Interviewer: What chemical problem does this site pose?

Designer: The target, a dehydrogenase from Alphaproteobacteria, mixes exposed hydrophobic patches with arginines. Our 64-residue minibinder has to cover the greasy surface while accommodating those charges. All structures and binding outcomes here are computed predictions, not measurements.

Interviewer: The target sequence is: MAAEEKPNPLRVAISGAAGAIGAATARVFAARGASLVLIDRDEAALSGLRHALGEAVAQVVVCDQAAGEETARALREIGVVDVFVNNAGVLLRKPLLETDDDDIAHVLNVNVVGATRMAIGMARAMRAAGRPGVILNVSSHQAFVGGMGRGIYSMSKAALVQFTRTAGAEWAPHGIRVIGLAPGPVGSPLMDDVMADPARREAVLSRLPLGRLMTQEEIAGLIHEMCSGRMACVIGQTLIADGGAMLS

The starting binder is: MDVEFLDEVLDILSEAGFKHTALEEDGRYKIILENKNGKKVTIYADDSDVESKLLKAINEDLKP

Predicted structure:
């Protein structure tokens, strides 16, 4: 009986890999046989994630994408990938009338400038290699609502939604598919402790038509599915996966 | 650090009557909670005891 030949593993790069969604995404792709490139500014957290994922991790790249020279170096080190999950980002919770120029610059430099530099660099490598690819931009359901105290963060995520549309249209002729995912509230152990109080639980769940928080695993599963060939005709769109939060 | 999670916790604290600011500074998320009298407590989201620090701030440190 001849041994079955395994296909070449997909090479999958994930930015913000050490965060909850990033790490869950890495686990889902690893379980499906992907070869991972883990990108994050937190070197210690990356080392822990690499240890946990073992041989699935082909490369670890320490990069603060607010810094253009670090982004340029990271792109040179990484080369071409089959899938890029563009997930790195920072939060700002601050009233707009109290927001200063440094707040604005920092959020935009990570969530917009850095994210677009990474996406463009990945696409250039795919095109230069003559290879098809997928880029998935992680935004937020906050991109679609006027959430109080999140003005700059929301603006940055809305910019990424619009970038997804334009890059999707421009790069589809080159075999490069660009899509987005806008997650809503995701559960965690600390949120479980907060929700152990019945009044707090009711306050949280009353805003969620689904009746529960999203899980890191289901968001990662959506990322994986949206990057698959079954979703090949989905171009430039951002899927809102928030349990209905924005509708309530 | 889970930005999506932090964002939801801050919503709950706002409904409980605390003003707050959260920003990323030097690779760490800094949360500043403030009561109605302007008394402030600063908590870092990556501290291993962040939950107990949040509860202490709410129940003790920020009381009028």
């Amino acid at each position: 009986m001849a041994a079955e030949e395994k296909p070449n593993p997909l090479r999958v790069a994930i930015s913000g890999a050490a965060g909850a969604i990033g790490a869950a995404t890495a686990r889902v792709f690893a379980a499906r046989g992907a070869s991972l490139v883990l990108i994050d500014r937190d070197e210690a957290a990356l080392s822990g994630l690499r240890h946990a994922l073992g041989e699935a991790v082909a490369q670890v790249v320490v990069c603060d994408q607010a810094a253009g020279e670090e982004t340029a170096r990271a792109l040179r080190e990484i080369g071409v990938v089959d899938v890029f999950v563009n997930n790195a980002g920072v939060l700002l919770r601050k009233p707009l009338l109290e927001t200063d120029d440094d707040d604005i610059a920092h959020v935009l430099n990570v969530n917009v400038v850095g994210a677009t530099r990474m996406a463009i660099g990945m696409a250039r490598a795919m095109r230069a290699a003559g290879r098809p690819g997928v880029i998935l931009n992680v935004s937020s359901h906050q991109a679609f609502v006027g959430g109080m105290g999140r003005g700059i963060y929301s603006m940055s995520k809305a910019a990424l939604v619009q970038f997804t549309r334009t890059a999707g249209a421009e790069w589809a002729p080159h075999g490069i598919r660009v899509i987005g995912l806008a997650p809503g509230p995701v559960g965690s152990p600390l949120m479980d402790d907060v929700m152990a109080d019945p009044a707090r639980r009711e306050a949280v769940l009353s805003r969620l038509p689904l009746g529960r928080l999203m899980t890191q695993e289901e968001i990662a599963g959506l990322i994986h599915e949206m990057c698959s060939g079954r979703m090949a005709c989905v171009i430039g769109q951002t899927l809102i996966a928030d349990g209905g939060a924005m509708l309530s | 650090m889970d930005v999506e999670f932090l964002d939801e916790v801050l919503d709950i604290l706002s409904e409980a009557g605390f003003k707050h600011t959260a920003l990323e500074e030097d690779g760490r998320y800094k949360i500043i909670l403030e009561n109605k009298n302007g008394k402030k407590v600063t908590i870092y989201a990556d501290d291993s005891d962040v939950e107990s620090k949040l509860l202490k701030a709410i129940n003790e440190d920020l009381k009028p």

Each mutant is compared with the template, the best design so far. Does L10Q, in the binder's first helix, improve or worsen binding?

Designer: Neither; it is predicted to be neutral. Leu10 rests against the target's Arg93. The mutant cannot be placed reliably, so what glutamine does there is uncertain, and leucine stays.

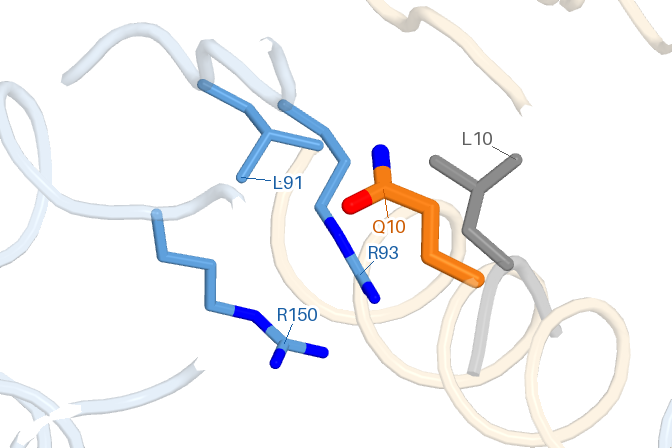
L10Q beside target Leu91, Arg93 and Arg150, with the old side chain gray, the new one orange and target residues blue. Dashes in these pictures mark polar contacts in a single prediction; the text goes by what most predictions agree on, which may be fewer bonds.

Interviewer: Would I12V, in the same helix, disrupt binding?

Designer: No, predicted binding improves, and this becomes the template. Ile12 touches target Met191 and Val204; valine keeps both and adds Val194 and Arg200, although binder Val3 and Leu6 lose some packing. The shorter side chain may let the helix settle closer to this patch.

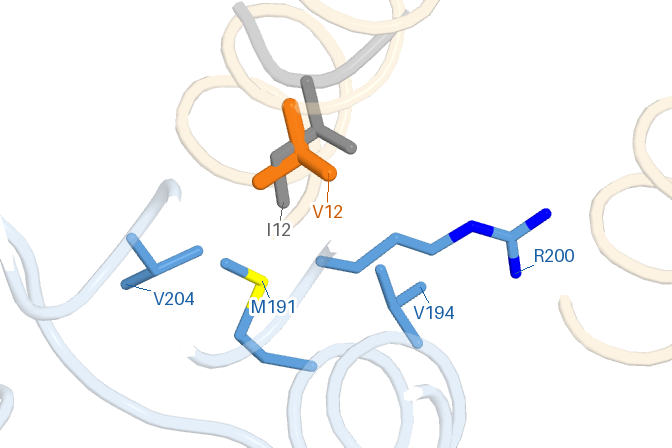
I12V with target Met191, Val194, Arg200 and Val204.

Interviewer: Does binding survive E8Q with L54G intact?

Designer: No, it is predicted to weaken, so neither is kept. Binder Glu8 lies against target Pro185 and Met191, while Leu54, in the second helix, covers target Leu190. The mutant has no dependable pose. Lost charge, lost packing or glycine loosening the helix could each contribute.

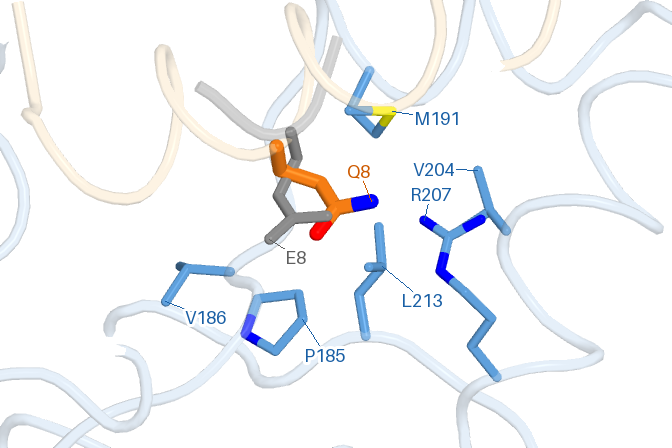
E8Q with target Pro185, Met191, Arg207 and Leu213.

Interviewer: Can you tell me whether V12T improves or worsens binding?

Designer: It worsens predicted binding. Threonine is about valine's size but brings a hydroxyl to a position facing target Met191, Val194 and Val204. Its placement is uncertain, but burying a polar group there is probably costly. Val12 stays.

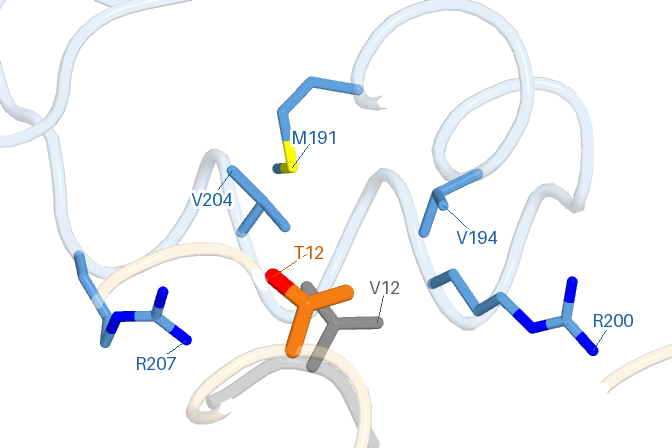
V12T with target Met191, Val194, Arg200 and Val204.

Interviewer: Would Y29K, in the second strand, disrupt binding?

Designer: Yes, binding is expected to suffer, and tyrosine stays. Tyr29 leans on target Leu91. Lysine may be a poor substitute for a ring covering that leucine, especially with target arginines nearby, though no reliable pose confirms this.

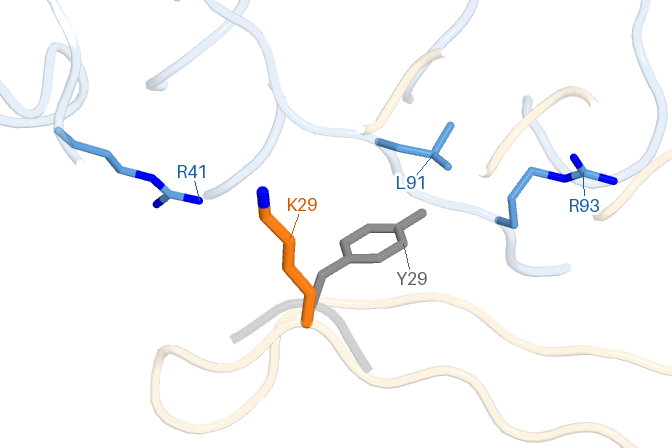
Y29K with target Arg41, Leu91 and Arg93.

Interviewer: Does binding survive E8Y, L10Q and E24Q together?

Designer: No, it weakens sharply in the prediction, and the template stands. Besides changing Glu8 and Leu10, this mutant neutralizes Glu24 in the first strand, which forms a salt bridge with target Arg41 and a hydrogen bond with His106. L10Q looks neutral alone on the starting design, casting suspicion on the others, but without a trustworthy pose I cannot separate them.

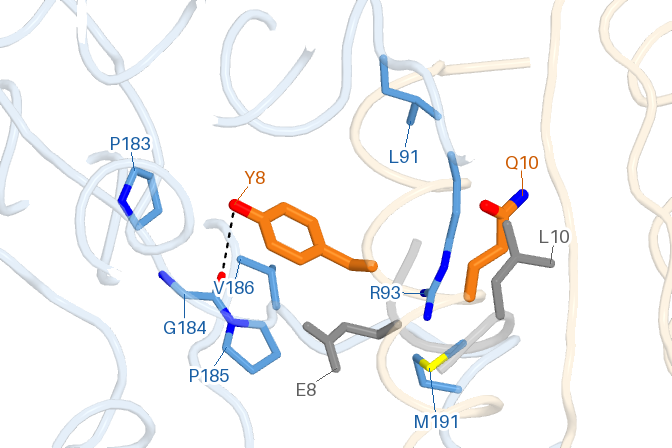
E8Y and L10Q with target Leu91, Arg93, Pro185 and Met191.

Interviewer: Does N59E, in the second helix, help or hurt?

Designer: Neither; computed binding is about the same. Asn59 hydrogen-bonds to target Arg200, whereas glutamate only grazes it, so opposite charges do not guarantee a salt bridge. Elsewhere, binder Glu24 gains packing and Val12 loses some. Asparagine stays.

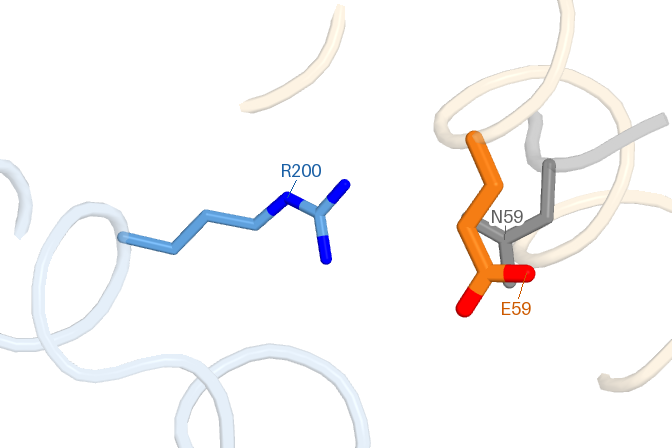
N59E with target Arg200.

Interviewer: Would V3I, at the start of the first helix, disrupt binding?

Designer: No, modelled binding looks undisturbed. Val3 just brushes target Leu91, while isoleucine sits against both Val90 and Leu91. Binder Leu54 loses its contact with target Leu190, perhaps offsetting that gain. The template is unchanged.

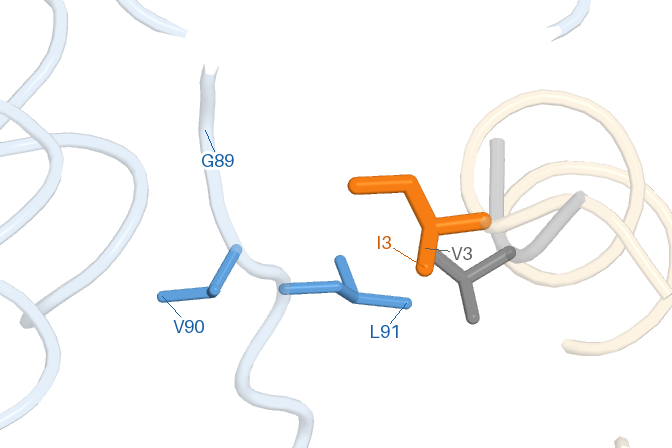
V3I with target Gly89, Val90 and Leu91.

Interviewer: Does binding survive L6F, A16M and E51K intact?

Designer: Yes, it is predicted to improve, and all three enter the template. In the first helix, Phe6 packs against target Leu190, which leucine hardly reaches, and Met16 meets target Arg200, where alanine has no steady contact. In the second helix, Lys51 keeps the contact with Leu190 and replaces a like-charge encounter with target Asp193 with a salt bridge. Each is plausible, but none can take the credit alone.

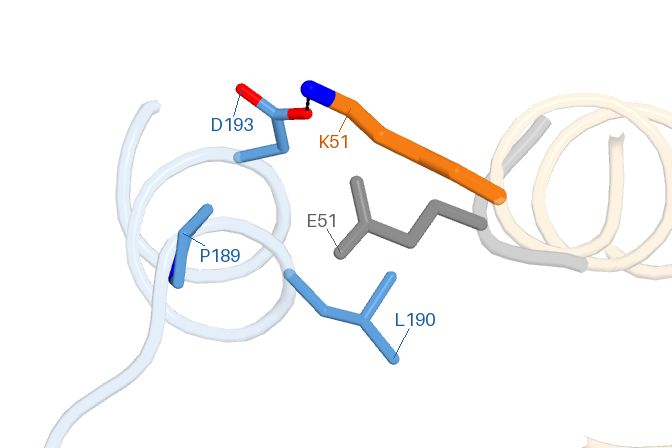
E51K with target Pro189, Leu190 and Asp193.

Interviewer: Does E24R improve or worsen binding?

Designer: It worsens predicted binding greatly and is dropped. Glu24 pairs with target Arg41 and His106. Reversing its charge would put two arginines close together, so repulsion is a reasonable inference, although the mutant finds no convincing pose.

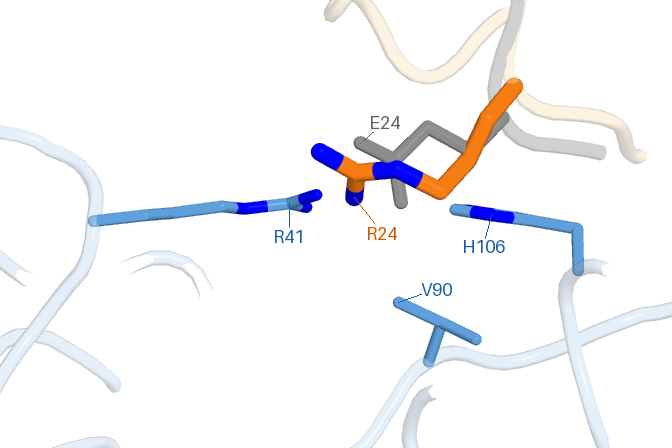
E24R laid onto the earlier design's pose, with target Arg41, Val90 and His106.

Interviewer: Would D2K, D7Q and E24L together disrupt binding?

Designer: Yes, severely, by the prediction, so none is kept. Asp2, in the opening loop, hydrogen-bonds to the backbone of target Ala20. Binder Asp7, in the first helix, bridges to target Arg93 and Arg150, and binder Glu24 to target Arg41. Removing these acids and adding a lysine probably spoils the charge match, but the new contacts are unresolved and the blame cannot be divided.

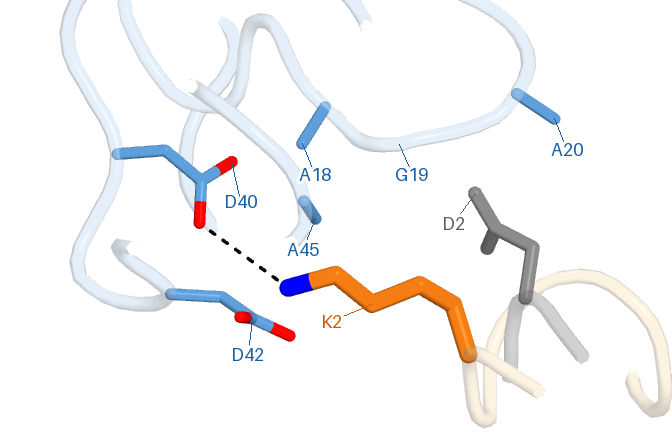
D2K with target Gly19, Ala20, Asp40 and Asp42.

Interviewer: Does binding survive V3P intact?

Designer: Yes, and modelled binding improves, so Pro3 joins the template. Valine by now packs against target Leu91, while proline scarcely meets it, so contacts do not explain the gain. Proline often suits a helix's first turn and may steady this one.

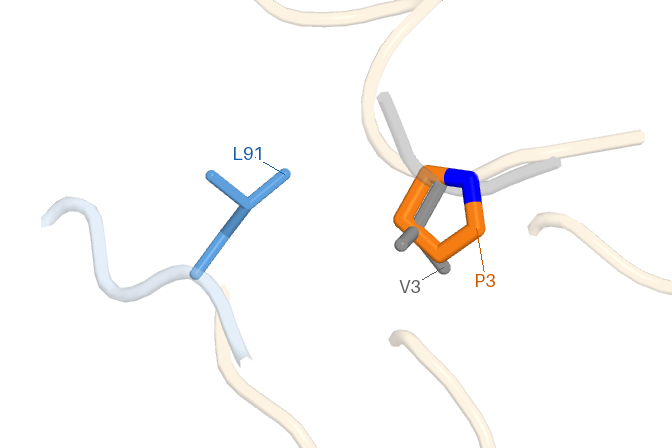
V3P with target Leu91.

Interviewer: Can you tell me whether F5A with E24Q improves or worsens binding?

Designer: The pair improves predicted binding and is carried forward. The binder shifts: Phe5, in the first helix, touches target Ala20 and Ser188, whereas Ala5 meets Val186. Gln24 gives up target Arg41 and His106 for a backbone-to-backbone hydrogen bond with Leu91. Binder Asp2 trades its bond to target Ala20 for bonds to the Ile21 backbone and Gln216, and binder Phe6 leaves target Leu190.

Removing the ring may permit this reseating, though neither swap is isolated. In this pose, position 24 evidently does not need an acid.

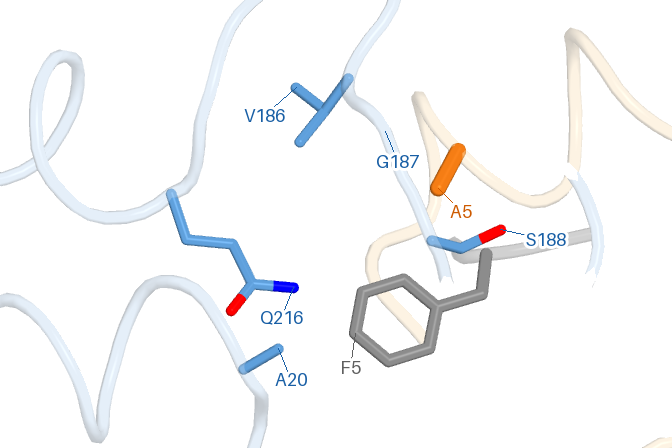
F5A with target Ala20, Val186, Ser188 and Gln216.

Interviewer: Would F6R with H20P disrupt binding?

Designer: Yes, a large loss is predicted, and both are discarded. Phe6 now covers target Leu91, and His20, in the first strand, hydrogen-bonds to and lies against target Arg93. The mutant's placement is unclear. Arginine would add charge at a greasy contact, while proline would remove the histidine's bond and could distort the strand.

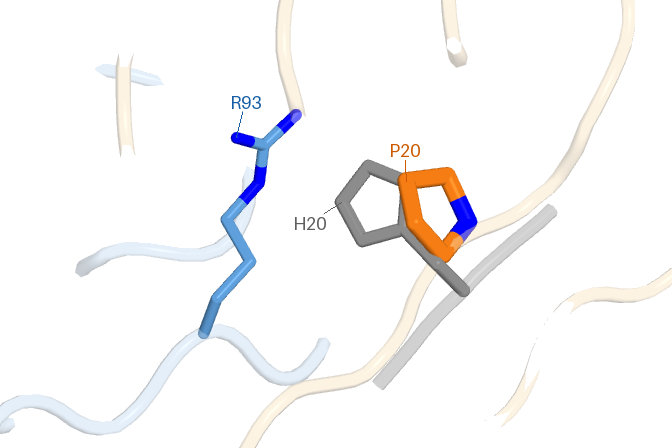
H20P with target Arg93.

Interviewer: Does binding survive E25D, in the first strand?

Designer: Yes, it is expected to improve, and the swap is kept. Both acids form a salt bridge with target Arg41, touch Val90 and hydrogen-bond to His106. Binder Leu23 and Asp26 actually lose some packing, so the contacts leave the gain unexplained. A shorter side chain may simply cost less to hold still.

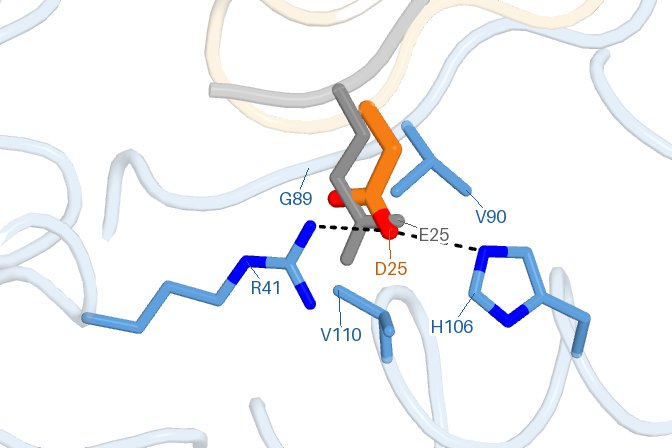
E25D with target Arg41, Val90 and His106.

Interviewer: Which design is best overall?

Designer: The one carrying V3P, F5A, L6F, I12V, A16M, E24Q, E25D and E51K. It is predicted to bind far better than the start, with a confidently modelled interface. Its sequence is: MDPEAFDEVLDVLSEMGFKHTALQDDGRYKIILENKNGKKVTIYADDSDVKSKLLKAINEDLKP

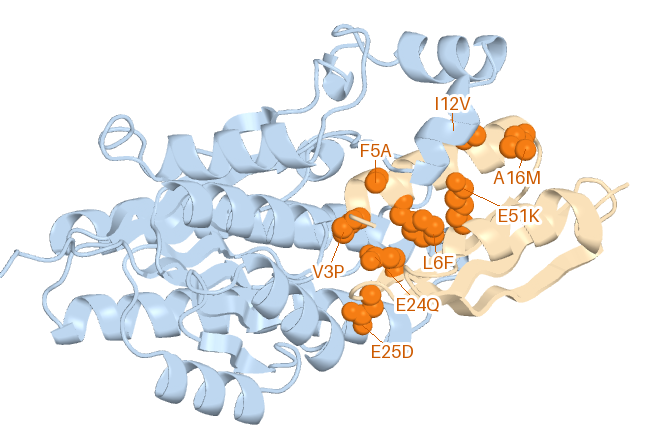
The final complex, with the target pale blue, the binder pale orange and side chains that differ from the start as orange spheres.

Interviewer: What does this target want from a binder?

Designer: The predictions favor acids facing its arginines: binder Asp7 and Asp11 at target Arg93 and Arg150, Glu8 and Glu15 at Arg207, and Asp25 at Arg41. Near the target's Asp193, the favored design carries Lys51. Binder Asp2, Glu4 and His20 add hydrogen bonds, while the backbones of Ala22 and Gln24 pair with target Arg93 and Leu91.

For packing, they favor a compact nonpolar Val12 against target Met191 and Val194. Small Ala5 at target Val186, aromatic Phe6 at Leu91 and long Met16 at Arg200 are supported only in combination, whereas proline at the helix start helps as a single swap.

They argue against a hydroxyl at binder position 12, a positive charge at 24 or 29, and stripping several interface acids at once. Glycine in the second helix and proline in the first strand also deserve caution, though neither is tested alone.